Designing a minibinder against a bacterial YHS domain-containing protein

Target sequence: MELRFYTENGVAIRGTDPVAYFQQSQPVPGKSEYTYEWMNATWQFASAENRDSFAKNPEKYAPQYGGFCAWAVSRGYTASTQPDAWKIVDGKLYLNYNRQVQKSWEKDIPGNITKANRNWPGVLNKG

Starting binder, 64 residues: MSDEEIVELIDRAVYLLMKISDPLIKHAKENGNYELARKVKEAANKGIEFLFELEDEYEEMAAQ

Here is the predicted structure of the unmutated complex.
């Protein structure tokens, strides 16, 4: 099965810098001059340094579940995400539909991760 | 219907709001109707909030 990432017009996770979540603990918009092509998606970064870090080890920084809503994947669905609905758990980045969904997801993080890990990547075949 | 089945039904309703709202918001913006896009987003957010409040009620009852 070919893994797919959440993209809009080919750009992953709304153009948000995935490295910045780990380095700056906040969503930082990427720039079109700092990009990297990976897994059939264009990834954007706030700096050449962040792009180079991602290129060396993309799986370290890429969001879990392809950047689709972690809450939705735990229920067997895929949905879009917003950059400000995020959390790092045990060194892994999770994104959610919005902050309200993020709060619901946070009520049982271990349970939601367990369910989502069972459903991923199989949910990609269901739409 | 068990409380767990009701929670699953509510979770599905939350997902359906997401699934419907995203393409409607995109379509409204593409047609320059930013007021409609705002209204759809607001309605979806309020619906999701209500559904999560309802889900909390059933989870609280199941815990008793």
């Amino acid at each position: 099965m070919e893994l797919r990432f959440y993209t809009e017009n080919g750009v992953a996770i709304r153009g948000t810098d995935p490295v910045a979540y780990f380095q700056q603990s906040q969503p930082v918009p990427g720039k079109s001059e700092y990009t990297y092509e990976w897994m059939n998606a264009t990834w954007q970064f706030a700096s050449a340094e962040n792009r180079d870090s991602f290129a060396k080890n993309p799986e370290k920084y890429a969001p879990q579940y392809g950047g689709f809503c972690a809450w939705a994947v735990s229920r067997g669905y895929t949905a879009s995400t917003q950059p400000d609905a995020w959390k790092i758990v045990d060194g892994k980045l999770y994104l959610n539909y919005n902050r309200q969904v993020q709060k619901s997801w946070e009520k049982d993080i271990p349970g939601n991760i367990t369910k989502a890990n069972r459903n991923w990547p199989g949910v990609l075949n269901k739409g | 219907m068990s409380d767990e089945e009701i929670v699953e039904l509510i979770d599905r309703a939350v997902y359906l709001l997401m699934k419907i709202s995203d393409p409607l918001i995109k379509h409204a913006k593409e047609n320059g109707n930013y007021e409609l896009a705002r209204k759809v987003k607001e309605a979806a957010n309020k619906g999701i909030e209500f559904l999560f409040e309802l889900e909390d009620e059933y989870e609280e009852m199941a815990a008793q």

None of these binders has been made or tested, and every structure and binding effect described here is a prediction.

The first mutant is E55→D, on the binder's second helix, where the glutamate only grazes the target's S104. The modeled complex suggests looser binding than in the starting design, which remains the incumbent, or best design so far. The shorter aspartate makes no lasting target contact. Aspartate is less comfortable in a helix, which may explain the cost.

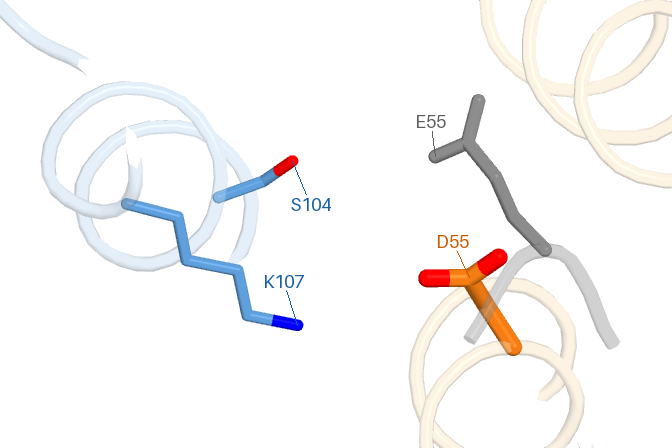
E55→D near the target's S104 and K107, with the old side chain gray, the new one orange and target residues blue. In every panel, a dashed line is a polar contact in that particular model; some don't hold up in repeat predictions, and the text doesn't count them.

I48→S, also on the second helix, replaces an isoleucine resting against the target's Y97. Compared with the incumbent, the mutant shows a predicted loss of affinity. Serine hydrogen-bonds to the target's N98 instead, apparently a poor trade for nonpolar contact with an aromatic ring.

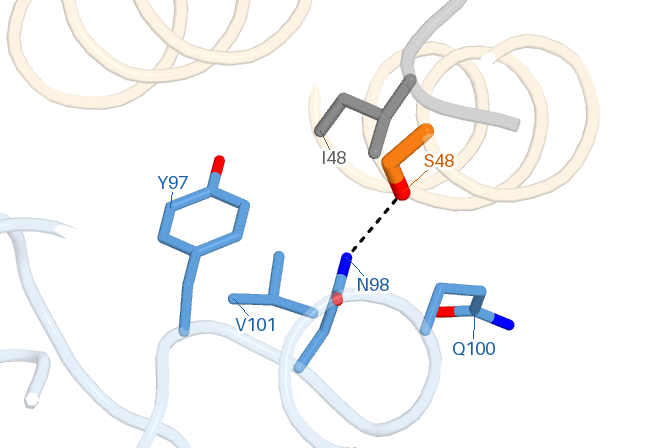
I48→S with the target's Y97, N98, Q100 and V101.

V14→M, on the first helix, alters a valine lying against the target's W71. Computationally, it binds less favorably than the incumbent. Methionine meets the same tryptophan and nothing more, so the longer, more flexible chain probably adds bulk without benefit.

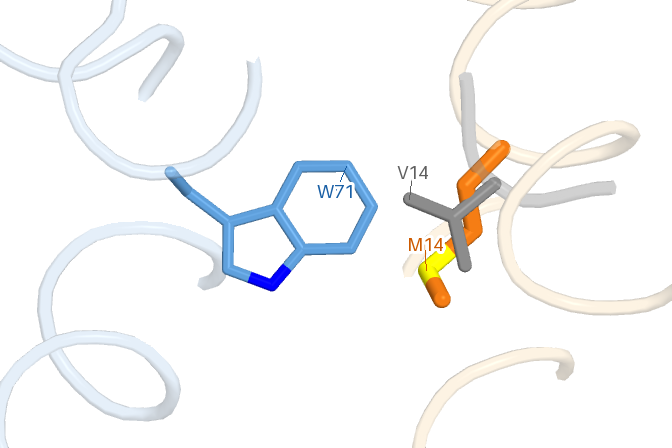
V14→M beside the target's W71.

Next door, Y15→I replaces a tyrosine that leans on the target's Y77. The model suggests tighter binding, and this mutant becomes the incumbent. Isoleucine keeps Y77 and also reaches the target's W71, A72 and R75, while the binder's K19 settles against Y77 and its S21 hydrogen-bonds to the target's Y97. A compact, branched side chain seems to fit this largely nonpolar patch better than a long ring.

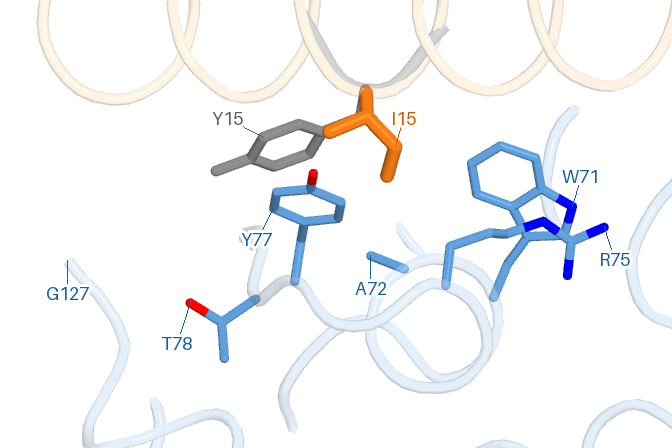
Y15→I among the target's W71, A72, R75 and Y77.

N31→R changes a first-helix residue with no regular target contact. Predicted affinity is about unchanged, and the incumbent stays. Arginine finds no partner either, and the binder's K19 slips off the target's Y77 at no evident cost.

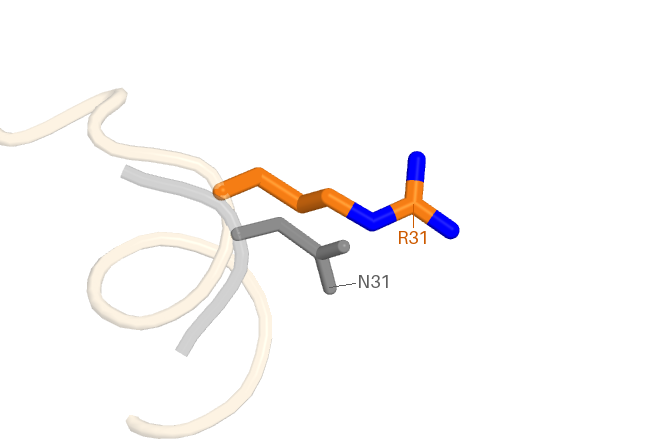
N31→R, with no target residue near enough to draw.

M18→L alters a first-helix methionine nestled among the target's W71, A79, Y97 and V101. Computationally, the mutant compares unfavorably with the incumbent. Leucine keeps the other partners but loses V101. Both side chains are hydrophobic, so shape is the likely issue: unbranched methionine can thread where leucine cannot.

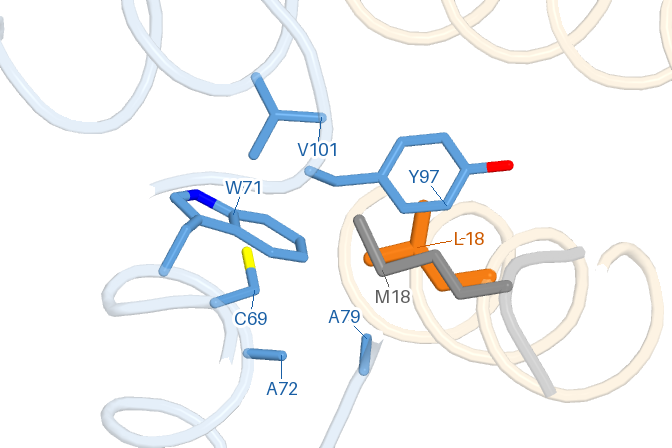
M18→L with the target's W71, A79, Y97 and V101.

V14→L/K41→R changes the valine against the target's W71 and a second-helix lysine that brushes the target's Q82. The modeled complex suggests weaker binding. Leucine still meets W71. Arginine hydrogen-bonds to the target's Y97 but brings its positive charge near the target's R14, and the binder's E59 loses a salt bridge to the target's K107. Either repulsion or extra bulk at position 14 could be responsible.

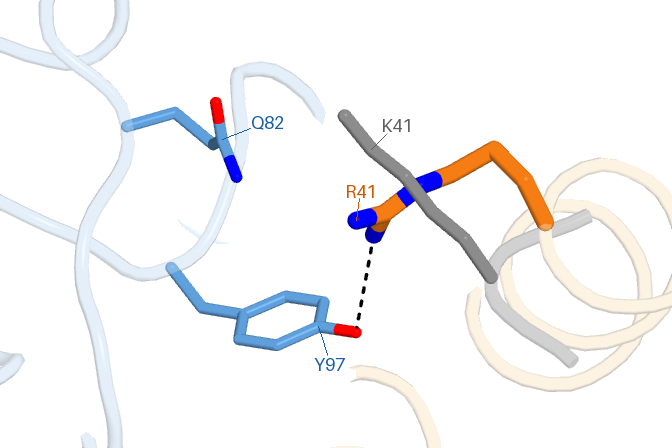
K41→R near the target's Q82 and Y97.

M18→Y/E49→L replaces the methionine in the target's hydrophobic pocket and a second-helix glutamate at the edge of the target's Q100. The predicted loss of affinity is large. Leucine now sits against Q100, while tyrosine, like leucine at position 18 earlier, misses the target's V101. A rigid ring with a polar tip plausibly suits this pocket badly, though the pair does not isolate it.

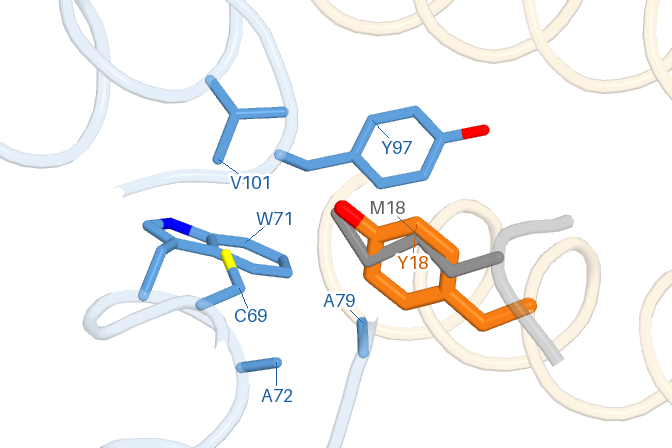
M18→Y amid the target's W71, A79, Y97 and V101.

M18→S/F52→L changes that methionine and a second-helix phenylalanine touching the target's W71, Q100, V101 and S104. In the calculations, it binds less well than the incumbent. Serine retains only the target's Y97, and leucine keeps all the phenylalanine's partners except W71. Both positions thus let go of the tryptophan, and the small serine probably leaves the pocket underfilled.

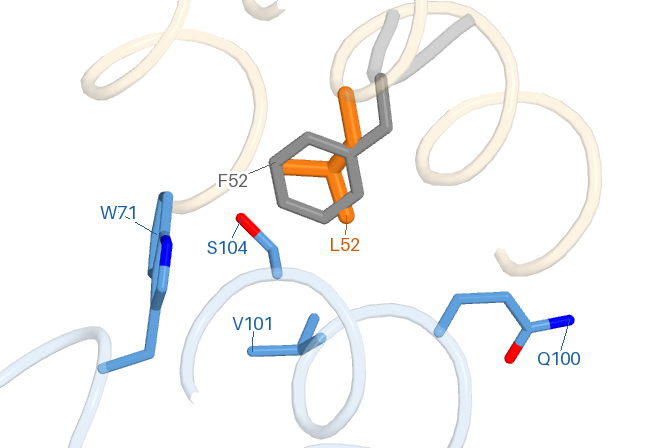
F52→L with the target's W71, Q100, V101 and S104.

D11→L/M18→Y pairs a change at the methionine with one at a first-helix aspartate, which lies against the target's W71 and forms a salt bridge with its R75. The model points to much weaker binding. It cannot place this binder reliably, so no new contacts can be read. Leucine cannot form the salt bridge, but M18→Y has already accompanied a large drop, leaving the aspartate's share unknown.

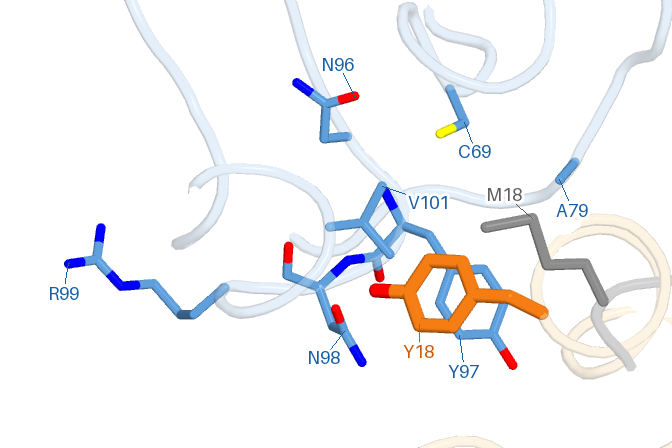
M18→Y laid onto the incumbent's pose, near the target's A79, Y97 and V101.

M18→F/D22→G changes the methionine and an aspartate one turn along, which hydrogen-bonds to both the side chain and backbone of the target's S80. Predicted affinity falls below the incumbent's. Phenylalanine adds the target's A72 and Y77 but loses V101, and glycine gives up S80 altogether. The ring's wider contact apparently cannot offset these losses, and glycine may also loosen the helix.

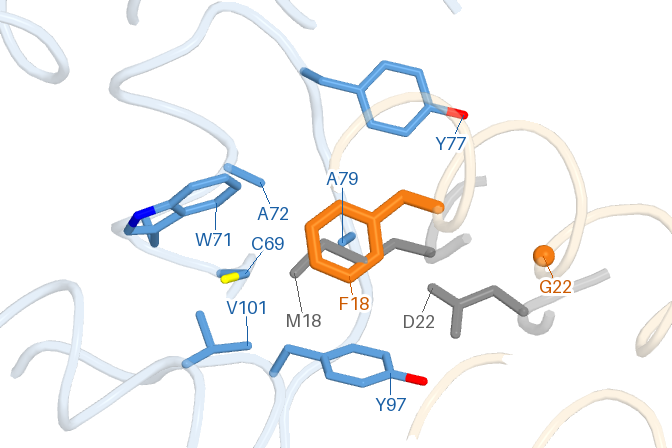
M18→F/D22→G, with the target's W71, A72, Y77, A79, Y97 and V101.

D22→M/K41→I replaces the aspartate bonded to the target's S80 and the lysine near its Q82. Computationally, the mutant binds less favorably. Methionine touches S80 without hydrogen-bonding to it, and isoleucine engages nothing. The lost hydrogen bonds are a likely cause, although neither change is tested alone.

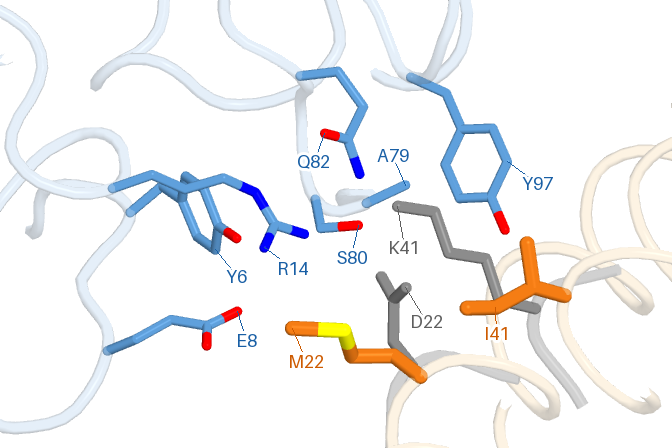
D22→M/K41→I near the target's R14, S80, Q82 and Y97.

K19→R/F52→L changes the first-helix lysine against the target's Y77 and the phenylalanine touching its W71, Q100, V101 and S104. The modeled complex suggests tighter binding, and both changes enter the incumbent. Arginine stays on Y77, while leucine again keeps everything but W71. Arginine's flat, charged tip may suit the tyrosine ring, but the contacts do not show which change helps. The result does suggest that serine was the main trouble in M18→S/F52→L.

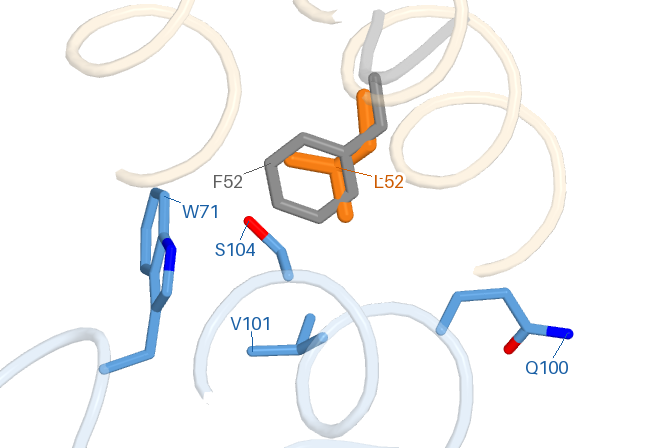
F52→L beside the target's W71, Q100, V101 and S104.

D3→A/M18→S alters an aspartate near the binder's N-terminus, clear of the target, and the pocket methionine. Against the new incumbent, predicted affinity drops sharply. Alanine touches nothing, and serine again keeps only the target's Y97. The binder's R19 also leaves the target's Y77, and its D22 loses part of its hold on the target's S80, suggesting that an underfilled pocket unsettles neighboring contacts.

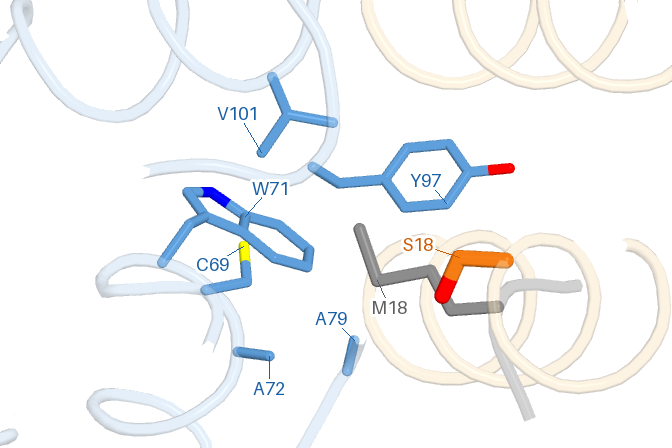
M18→S with the target's W71, A79, Y97 and V101.

M18→Y/A44→V changes the methionine and a second-helix alanine that just reaches the target's Y97. Computationally, it binds far less favorably. Valine makes equally faint contact, and tyrosine again misses the target's V101. The binder's S21 and D22 lose hydrogen bonds to the target's Y97 and S80 backbone, respectively. Every mutant so far with tyrosine at 18 has fared very badly, making it the likely culprit.

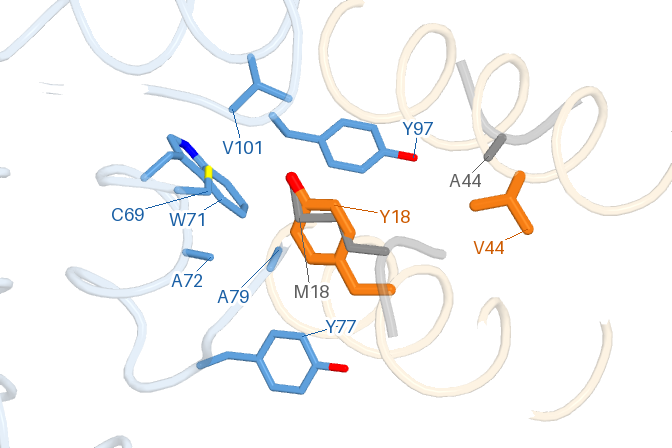
M18→Y/A44→V, with the target's W71, A79, Y97 and V101.

N33→D alters a binder loop residue that sits away from the target. The model suggests no real change in binding, and the incumbent stands. Aspartate also stays clear, so its charge presumably has nothing on the target to act on.

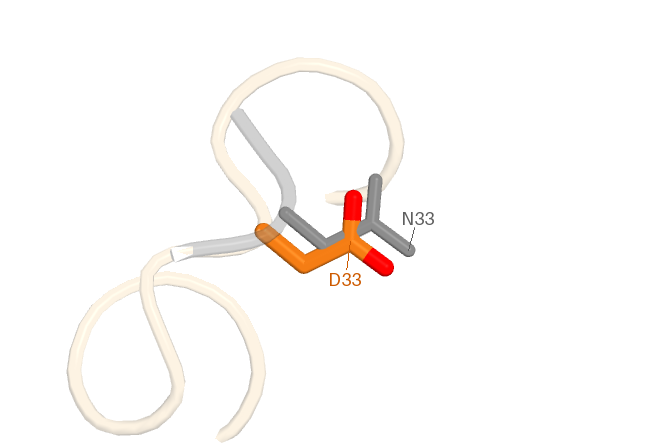
N33→D, with no target residue within drawing range.

D3→P/K41→Q changes the noncontacting N-terminal aspartate and the lysine that skims the target's Q82. The mutant shows a predicted gain in affinity and becomes the incumbent. Glutamine hydrogen-bonds to the target's Y97, as arginine did here, but without bringing a positive charge toward the target's R14. That may explain the gain. Proline touches nothing, yet it is often comfortable at the start of a helix and could contribute too.

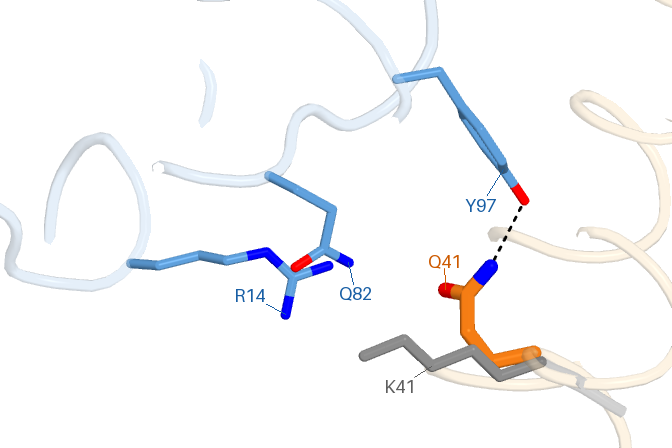
K41→Q near the target's R14, Q82 and Y97.

A44→T replaces the alanine at the fringe of the target's Y97. Computationally, it binds comparably to the incumbent and is not kept. Threonine makes fuller contact with Y97, but the binder's S21 loses its hydrogen bond to that tyrosine, and the effects may cancel.

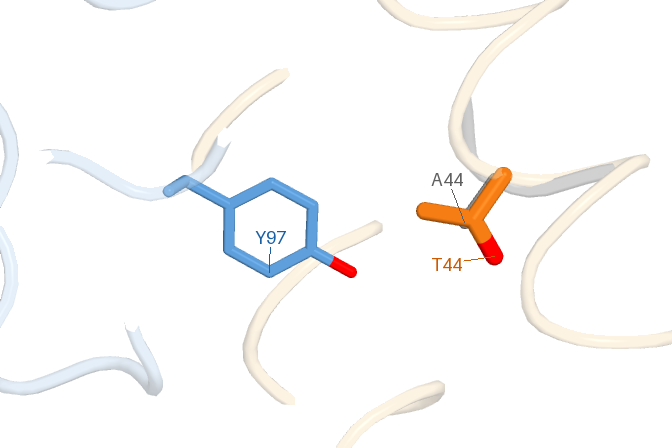
A44→T beside the target's Y97.

The best design overall carries D3→P/Y15→I/K19→R/K41→Q/F52→L. Its interface is modeled with confidence, and it is predicted to bind far better than the starting design.

Final binder: MSPEEIVELIDRAVILLMRISDPLIKHAKENGNYELARKVQEAANKGIEFLLELEDEYEEMAAQ

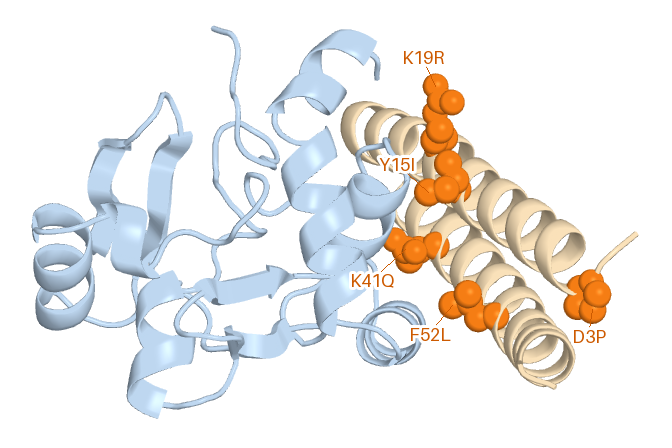
The final complex, with the target pale blue, the binder pale orange and the side chains that differ from the start as orange spheres.

The predictions favor a binder that covers the target's W71, A79, Y97 and V101 with well-fitted nonpolar side chains. Methionine at binder position 18 is central: every replacement that could be placed loses V101, and mutants with tyrosine there fare especially badly. Around it, the preferred binder residues are a small valine at 14 against W71, isoleucine at 15 across W71, A72 and Y77, and isoleucine at 48 on Y97. Leucine at 52, against the target's Q100, V101 and S104, is favored together with arginine at 19 on its Y77.

At the rim, the models favor polar partners. The binder's D22 hydrogen-bonds to the target's S80, and a neutral glutamine at 41 to its Y97, though the evidence for each comes from paired changes. The binder's D11 forms a salt bridge with the target's R75, and its D56 and E59 with the target's K107, but their separate worth is untested. The predictions argue against rings, branching or small polar residues at binder position 18, extra bulk at 14, serine at 48, aspartate at 55 and, more tentatively, arginine at 41 near the target's R14. The changes tried at binder positions 31, 33 and 44 alone make little predicted difference.